A nanobody against the helical face of a bacterial four-helix bundle

A helical surface gives a binder little to reach into, and this one mixed aromatic and aliphatic side chains with charged ones. The chemical problem was to cover the greasy parts closely while leaving the charges either paired or in water. The target was a bacterial four-helix bundle protein, and the binder was a nanobody of 113 residues. All structures and outcomes here were computed, with effects on binding predicted from modelled interfaces and never measured.

Target sequence: MQEERRSISSYRDLVVWNAAVDLAVNCYDITTRFPAHELYGMTSQIRRSSTSIAANIAEGHGRESTGAFIQFLRIAQGSLKELETHMVISGRVGLIGQQEMDDILMKASHIGKMLRSMTRSLQRRTS

Starting nanobody: DVQLQASGGGSVQAGGSLRLSCVASQNVSSLVFTGWYRQVPGSQRERVALILAGFAAYAGSVEGRFTISRDNAKNSIYLQMNNLKPEDSAVYYCRAFLRGSYWGQGTQVTVSS

Folding the sequences together gives this model.
Amino acid sequence: MQEERRSISSYRDLVVWNAAVDLAVNCYDITTRFPAHELYGMTSQIRRSSTSIAANIAEGHGRESTGAFIQFLRIAQGSLKELETHMVISGRVGLIGQQEMDDILMKASHIGKMLRSMTRSLQRRTS
Amino acid sequence: DVQLQASGGGSVQAGGSLRLSCVASQNVSSLVFTGWYRQVPGSQRERVALILAGFAAYAGSVEGRFTISRDNAKNSIYLQMNNLKPEDSAVYYCRAFLRGSYWGQGTQVTVSS
């Protein structure tokens, strides 16, 4: 029903998507300081994985079926885990400081909670 | 390097409208990230609106009043600002990302109560 889709779309999708956009912007900012030799390495990986989180949330939101939406949310969760891994590696090799790494990981954790909560909510509606 | 030239600011009474323009020296259709930010004296620049991977996102304070768009034929990024409020008064900057971050020079928007 259109009202159910509007309810899901108007609240949870907008909140988690905006958080993912903010995270992607932060990742673009952080990677501007990376050495040029990382352009096709860690810079590219971080920018791609962070952008993919927001993109998959938006793609899923545009789908007609709840099952398809859940699939895109799971893909977004995968991209989130990839970004987290890149951030940890970047901190350990000295590309970013501890505070920058911790800030990004905290935001990623918050997005992860929202993605899981949304997925569970959508699964209950289809049960 | 990308050069960005912002224009379209001015003075307007509350409830009025303005359209900001930002002309880029490179094709904007290839940019993953473009946006508009604003700054009042003594504060940090804040995000107003952006296009990321083809999707538009807005700050909560401007949602429903502002619209970001781009025109690939004119190599331009726009911010349509409707129902302006005095708290919208600021210098507005366009921003684009390629390898690095590039900013326009800013355009002043002043909204009178």

Residues were numbered sequentially along each chain, without an antibody numbering scheme. In the starting model, the binder's Phe33 in CDR1 rested on target Val25, while Leu50, Leu52, Phe55 and Ala57 in CDR2 covered the region around target Trp17 and Val21. In CDR3, Phe97 lay against target Tyr28 and Thr32. The binder's framework Arg47 formed a salt bridge with target Asp22, and its Arg95 formed another with target Asp29. Each design was made from, and compared with, the best one so far, which I will call the reference.

The first design changed leucine 52 to aspartate and tyrosine 58 to phenylalanine, both in CDR2, and was predicted to be strongly deleterious. Leu52 had leaned on target Val21, while Tyr58 had only grazed target Asn18. The variant could not be placed with confidence. Burying a carboxylate against valine would be costly, although the paired mutations left the cause open.

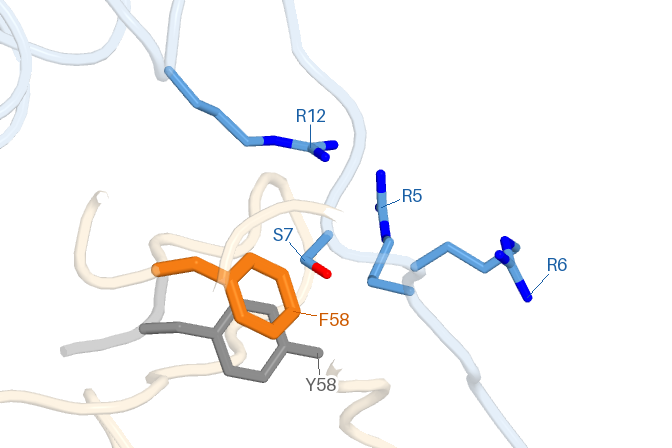
Binder tyrosine 58 to phenylalanine near target Arg5, Arg6, Ser7 and Arg12, with the old side chain gray, the new one orange and target residues blue. In every panel, a dashed line is a polar contact in that particular model; the text follows the consensus of the predictions, so the two can differ.

Alanine 56 to isoleucine in CDR2, together with glycine 100 to arginine in CDR3, ranked higher. Position 56 only brushed target Trp17, before and after. Arg100, however, lay against target Thr32, which glycine had scarcely reached, and the binder's Ser101 gained a hydrogen bond to target Asp29. The contacts suggested a better-seated CDR3, but neither mutation was tested alone. Both were carried into the new reference.

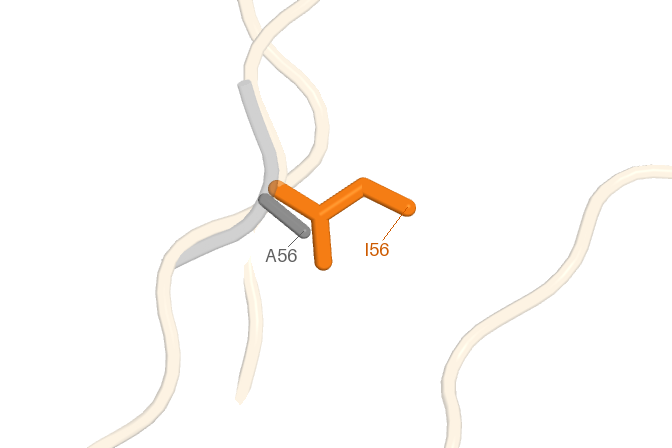
Binder alanine 56 to isoleucine, with no target residue near enough to be drawn.

Next came serine 29 to aspartate in CDR1, with two reversions, isoleucine 56 to alanine and arginine 100 to glycine. This design was expected to reduce affinity. Binder position 29 made no lasting contact in either form, and position 56 stayed peripheral. Although Leu52 picked up target Thr51, the packing on target Thr32 faded and Ser101 lost its hydrogen bond. That fitted the reading of the previous design, though the aspartate might also have contributed.

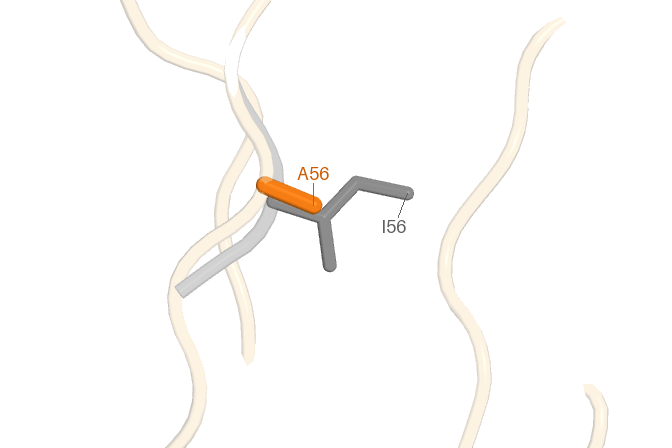
Binder isoleucine 56 to alanine, with no target residue within drawing range.

Changing phenylalanine 33 to histidine and phenylalanine 55 to leucine gave a design that ranked far lower. In the reference, Phe33 covered target Val25 and Tyr28, and Phe55 covered target Trp17 and Ala55. No reliable binding arrangement emerged for the variant. Histidine is more polar than phenylalanine and leucine is smaller, so either could have weakened a hydrophobic contact.

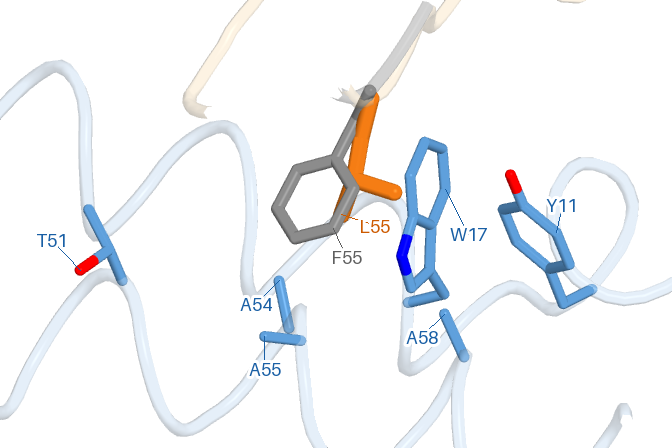
Binder phenylalanine 55 to leucine among target Tyr11, Trp17, Thr51, Ala54, Ala55 and Ala58.

Leucine 50 to tyrosine and tyrosine 58 to proline were together predicted to be highly deleterious. These CDR2 residues had made only glancing contacts, Leu50 with target Val21 and Val25, and Tyr58 with target Asn18. The variant's position on the target was uncertain. Such light contacts explained little, but tyrosine might have crowded the helix, or proline might have distorted the binder's backbone.

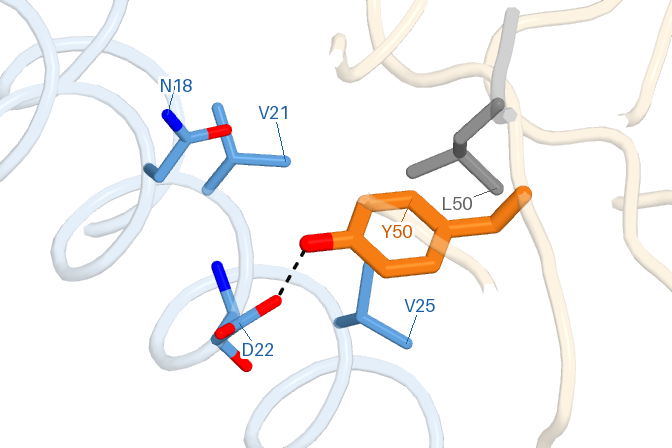
Binder leucine 50 to tyrosine beside target Asn18, Val21, Asp22 and Val25.

A single mutation, alanine 57 to isoleucine, was expected to reduce affinity sharply. The methyl group of this CDR2 alanine had sat against target Trp17, and with isoleucine the model found no convincing complex. I inferred that space was tight here. Extra hydrophobic surface helps only where it fits, and a branched side chain could have held the two proteins apart.

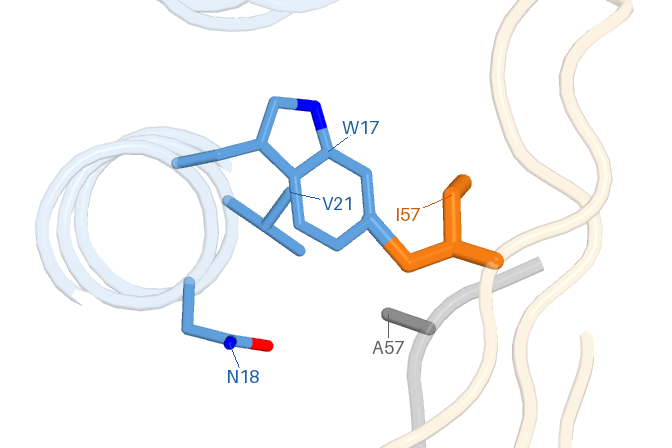
Binder alanine 57 to isoleucine next to target Trp17, Asn18 and Val21.

The design with valine 32 to proline in CDR1 and leucine 98 to arginine in CDR3 ranked far below the reference. Val32 had packed against target Tyr28, whereas Leu98 had no persistent partner on the target. The variant had no dependable placement. Proline could have reshaped the loop just before Phe33, though an indirect effect of the arginine was also possible.

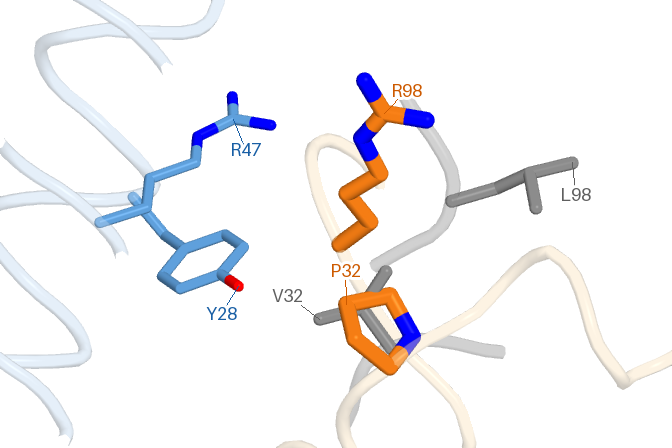
Binder leucine 98 to arginine and valine 32 to proline, shown with target Tyr28 and Arg47.

A large drop in affinity was predicted for tyrosine 58 to glutamate combined with serine 101 to arginine. Tyr58 had been marginal against target Asn18, but Ser101 had hydrogen-bonded to target Asp29. The new complex was too uncertain to read. An arginine near an aspartate looks attractive, yet Asp29 already had the binder's Arg95 as a partner, and a long cation might not have fitted. The glutamate could equally have been responsible.

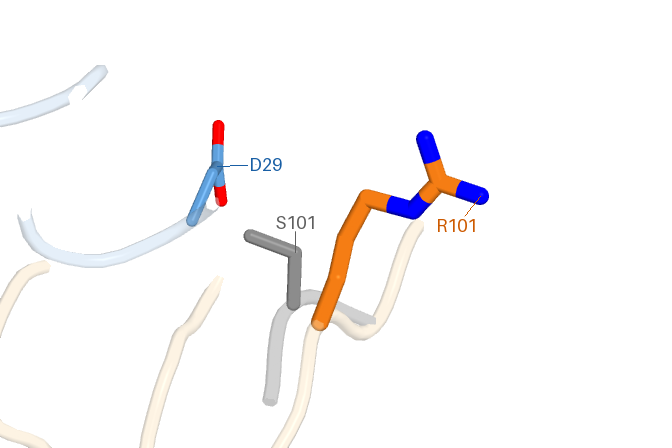
Binder serine 101 to arginine near target Asp29, with the variant laid onto the earlier design's pose.

Phenylalanine 33 to valine with serine 101 to lysine also ranked much lower. These mutations removed the ring that covered target Val25 and Tyr28 and the hydroxyl beside target Asp29, and no trustworthy pose remained. A second long cation at position 101 had now appeared in a low-ranking design, again alongside another mutation that could have explained the result.

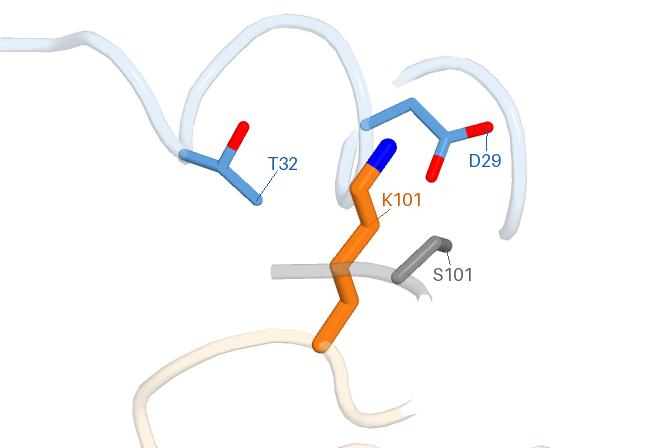
Binder serine 101 to lysine beside target Asp29 and Thr32.

Phenylalanine 33 to tyrosine, phenylalanine 55 to threonine and phenylalanine 97 to glutamate were jointly predicted to be severely deleterious. Phe33 and Phe97 had shared target Tyr28, and Phe55 had lain on target Trp17 and Ala55. The variant did not settle into a credible complex. Polar groups had entered hydrophobic contacts in all three loops, probably at a high cost in lost hydration, but their separate effects were unknown.

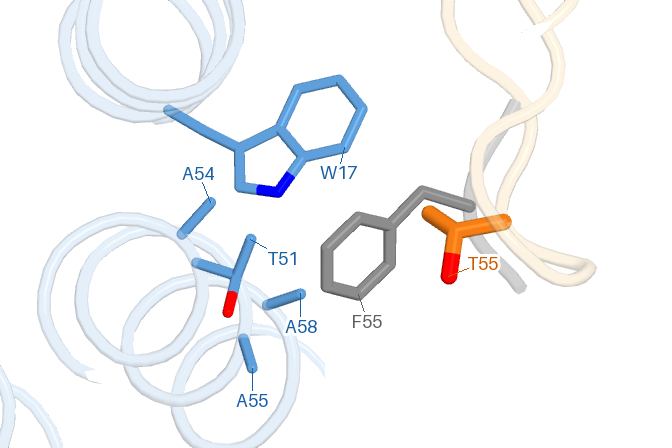
Binder phenylalanine 55 to threonine near target Trp17, Thr51, Ala54, Ala55 and Ala58, with the variant superimposed on the earlier design's pose.

Leucine 52 to phenylalanine, on its own, was predicted to be beneficial. In the reference, the leucine only skimmed target Val21, Ala24 and Val25. The phenylalanine packed against Ala24 and Val25 and reached Tyr28. Alanine leaves a low spot on a helix, and the broad nonpolar ring appeared to fill space that leucine had left open. This design became the reference.

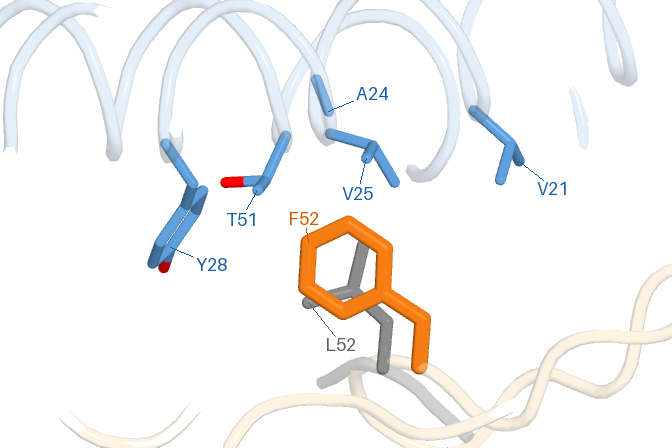
Binder leucine 52 to phenylalanine among target Val21, Ala24, Val25, Tyr28 and Thr51.

With phenylalanine 97 to isoleucine, the design ranked far lower. The CDR3 ring had rested on target Tyr28, and without it the binder could not be positioned reliably. Since isoleucine is also hydrophobic and nothing else had changed, the likely requirement was the reach and flat shape of an aromatic ring.

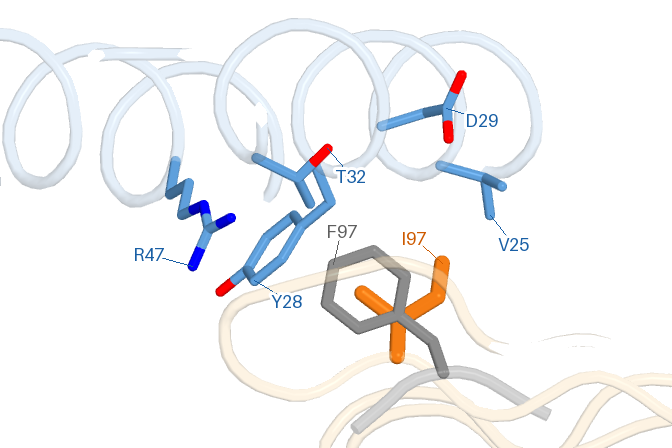
Binder phenylalanine 97 to isoleucine, surrounded by target Val25, Tyr28, Asp29, Thr32 and Arg47.

Phenylalanine 52 to serine was expected to reduce affinity greatly. Where the ring had covered target Ala24, Val25 and Tyr28, serine kept no stable contact. A small polar side chain presumably left this nonpolar patch unfilled, which supported the case for hydrophobic bulk here.

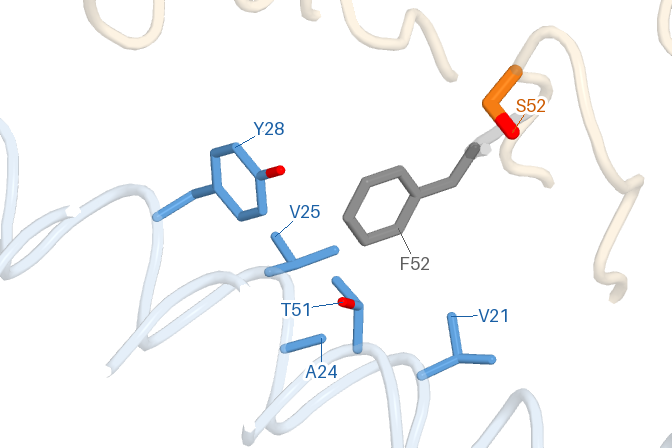
Binder phenylalanine 52 to serine, with target Val21, Ala24, Val25, Tyr28 and Thr51.

Another design combined leucine 31 to phenylalanine in CDR1 with arginine 99 to glutamine and serine 101 to threonine in CDR3, and it was expected to enhance affinity. Position 31 still had no regular contact, position 99 still just grazed target Thr32, and threonine preserved the hydrogen bond to target Asp29. The contacts therefore did not explain the gain, and no single mutation could be credited. All three entered the reference.

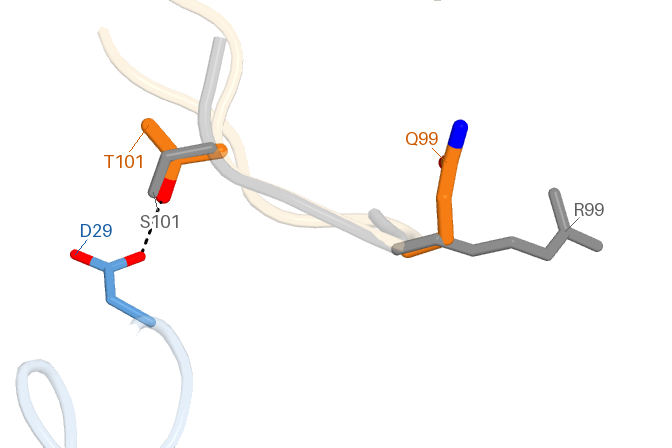
Binder serine 101 to threonine and arginine 99 to glutamine, shown with target Asp29.

Phenylalanine 52 to tyrosine ranked lower. In this reference, Phe52 packed on target Ala24, Val25, Tyr28 and Thr51, whereas tyrosine held on to Thr51 alone. The added hydroxyl probably lacked room or a polar partner and shifted the ring off the patch. Being aromatic was evidently not enough at this position.

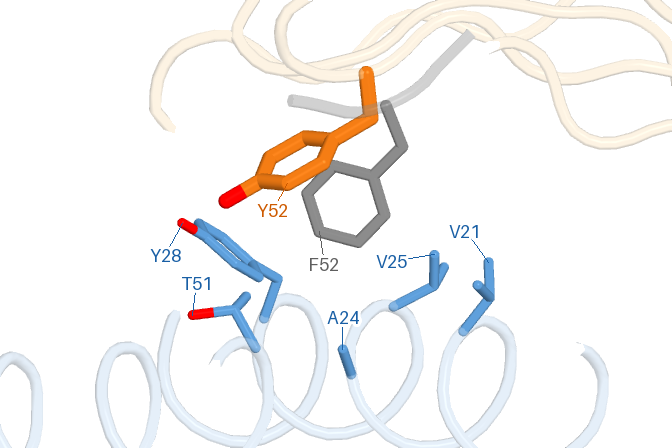
Binder phenylalanine 52 to tyrosine beside target Val21, Ala24, Val25, Tyr28 and Thr51.

Phenylalanine 55 to valine was predicted to be roughly neutral. The ring had touched target Tyr11, Trp17 and Ala58, while valine retained only Trp17, so the outer contacts seemed to add little. This also cautioned against blaming position 55 for the earlier designs with leucine or threonine there, both of which had altered Phe33 as well. The reference kept its phenylalanine.

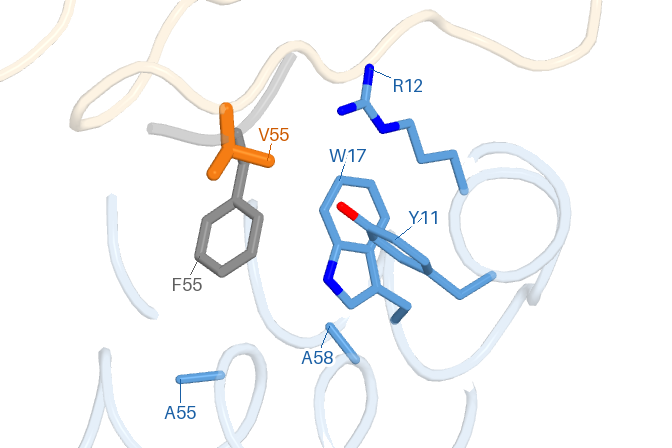
Binder phenylalanine 55 to valine near target Tyr11, Arg12, Trp17, Ala55 and Ala58.

The best design overall thus carried Phe31, Phe52, Ile56, Gln99, Arg100 and Thr101 as its changes from the start. It ranked far higher than the starting nanobody, and its interface was predicted with confidence.

Final nanobody: DVQLQASGGGSVQAGGSLRLSCVASQNVSSFVFTGWYRQVPGSQRERVALIFAGFIAYAGSVEGRFTISRDNAKNSIYLQMNNLKPEDSAVYYCRAFLQRTYWGQGTQVTVSS

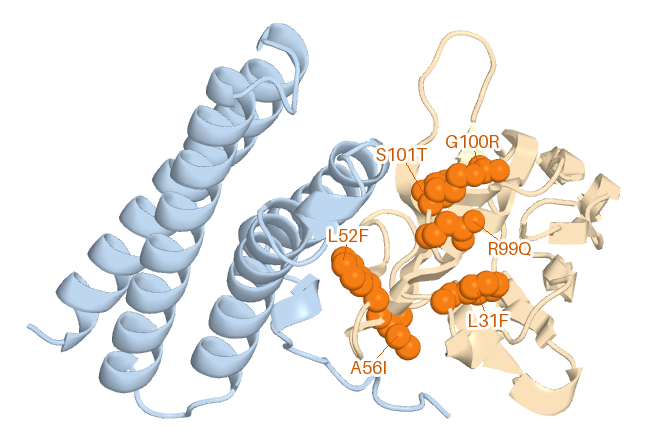
The whole final complex, with the target pale blue, the binder pale orange and the side chains that differ from the start as orange spheres.

Taken together, the predictions favored a closely fitted hydrophobic core around target Ala24, Val25 and Tyr28. The clearest preferences were for phenylalanine at binder positions 52 and 97. Val32 and Phe33 completed that core, although they were only ever mutated alongside other residues. Against target Trp17, the models favored a small alanine at binder position 57 and accepted either phenylalanine or valine at 55.

Around the core, the favored design paired binder Arg47 with target Asp22 and Asn18, and binder Arg95 with target Asp29, though neither arginine was varied. It also offered Asp29 a short hydroxyl side chain at position 101 and laid Arg100 against target Thr32. Binder Glu63 remained near the like charge of target Asp13, a possible liability that went untested. The predictions argued most directly against a small polar residue or an added ring hydroxyl at binder position 52, branched bulk at 57, and an aliphatic replacement for the ring at 97. With less certainty, they also discouraged prolines at 32 and 58 and long cations at 101.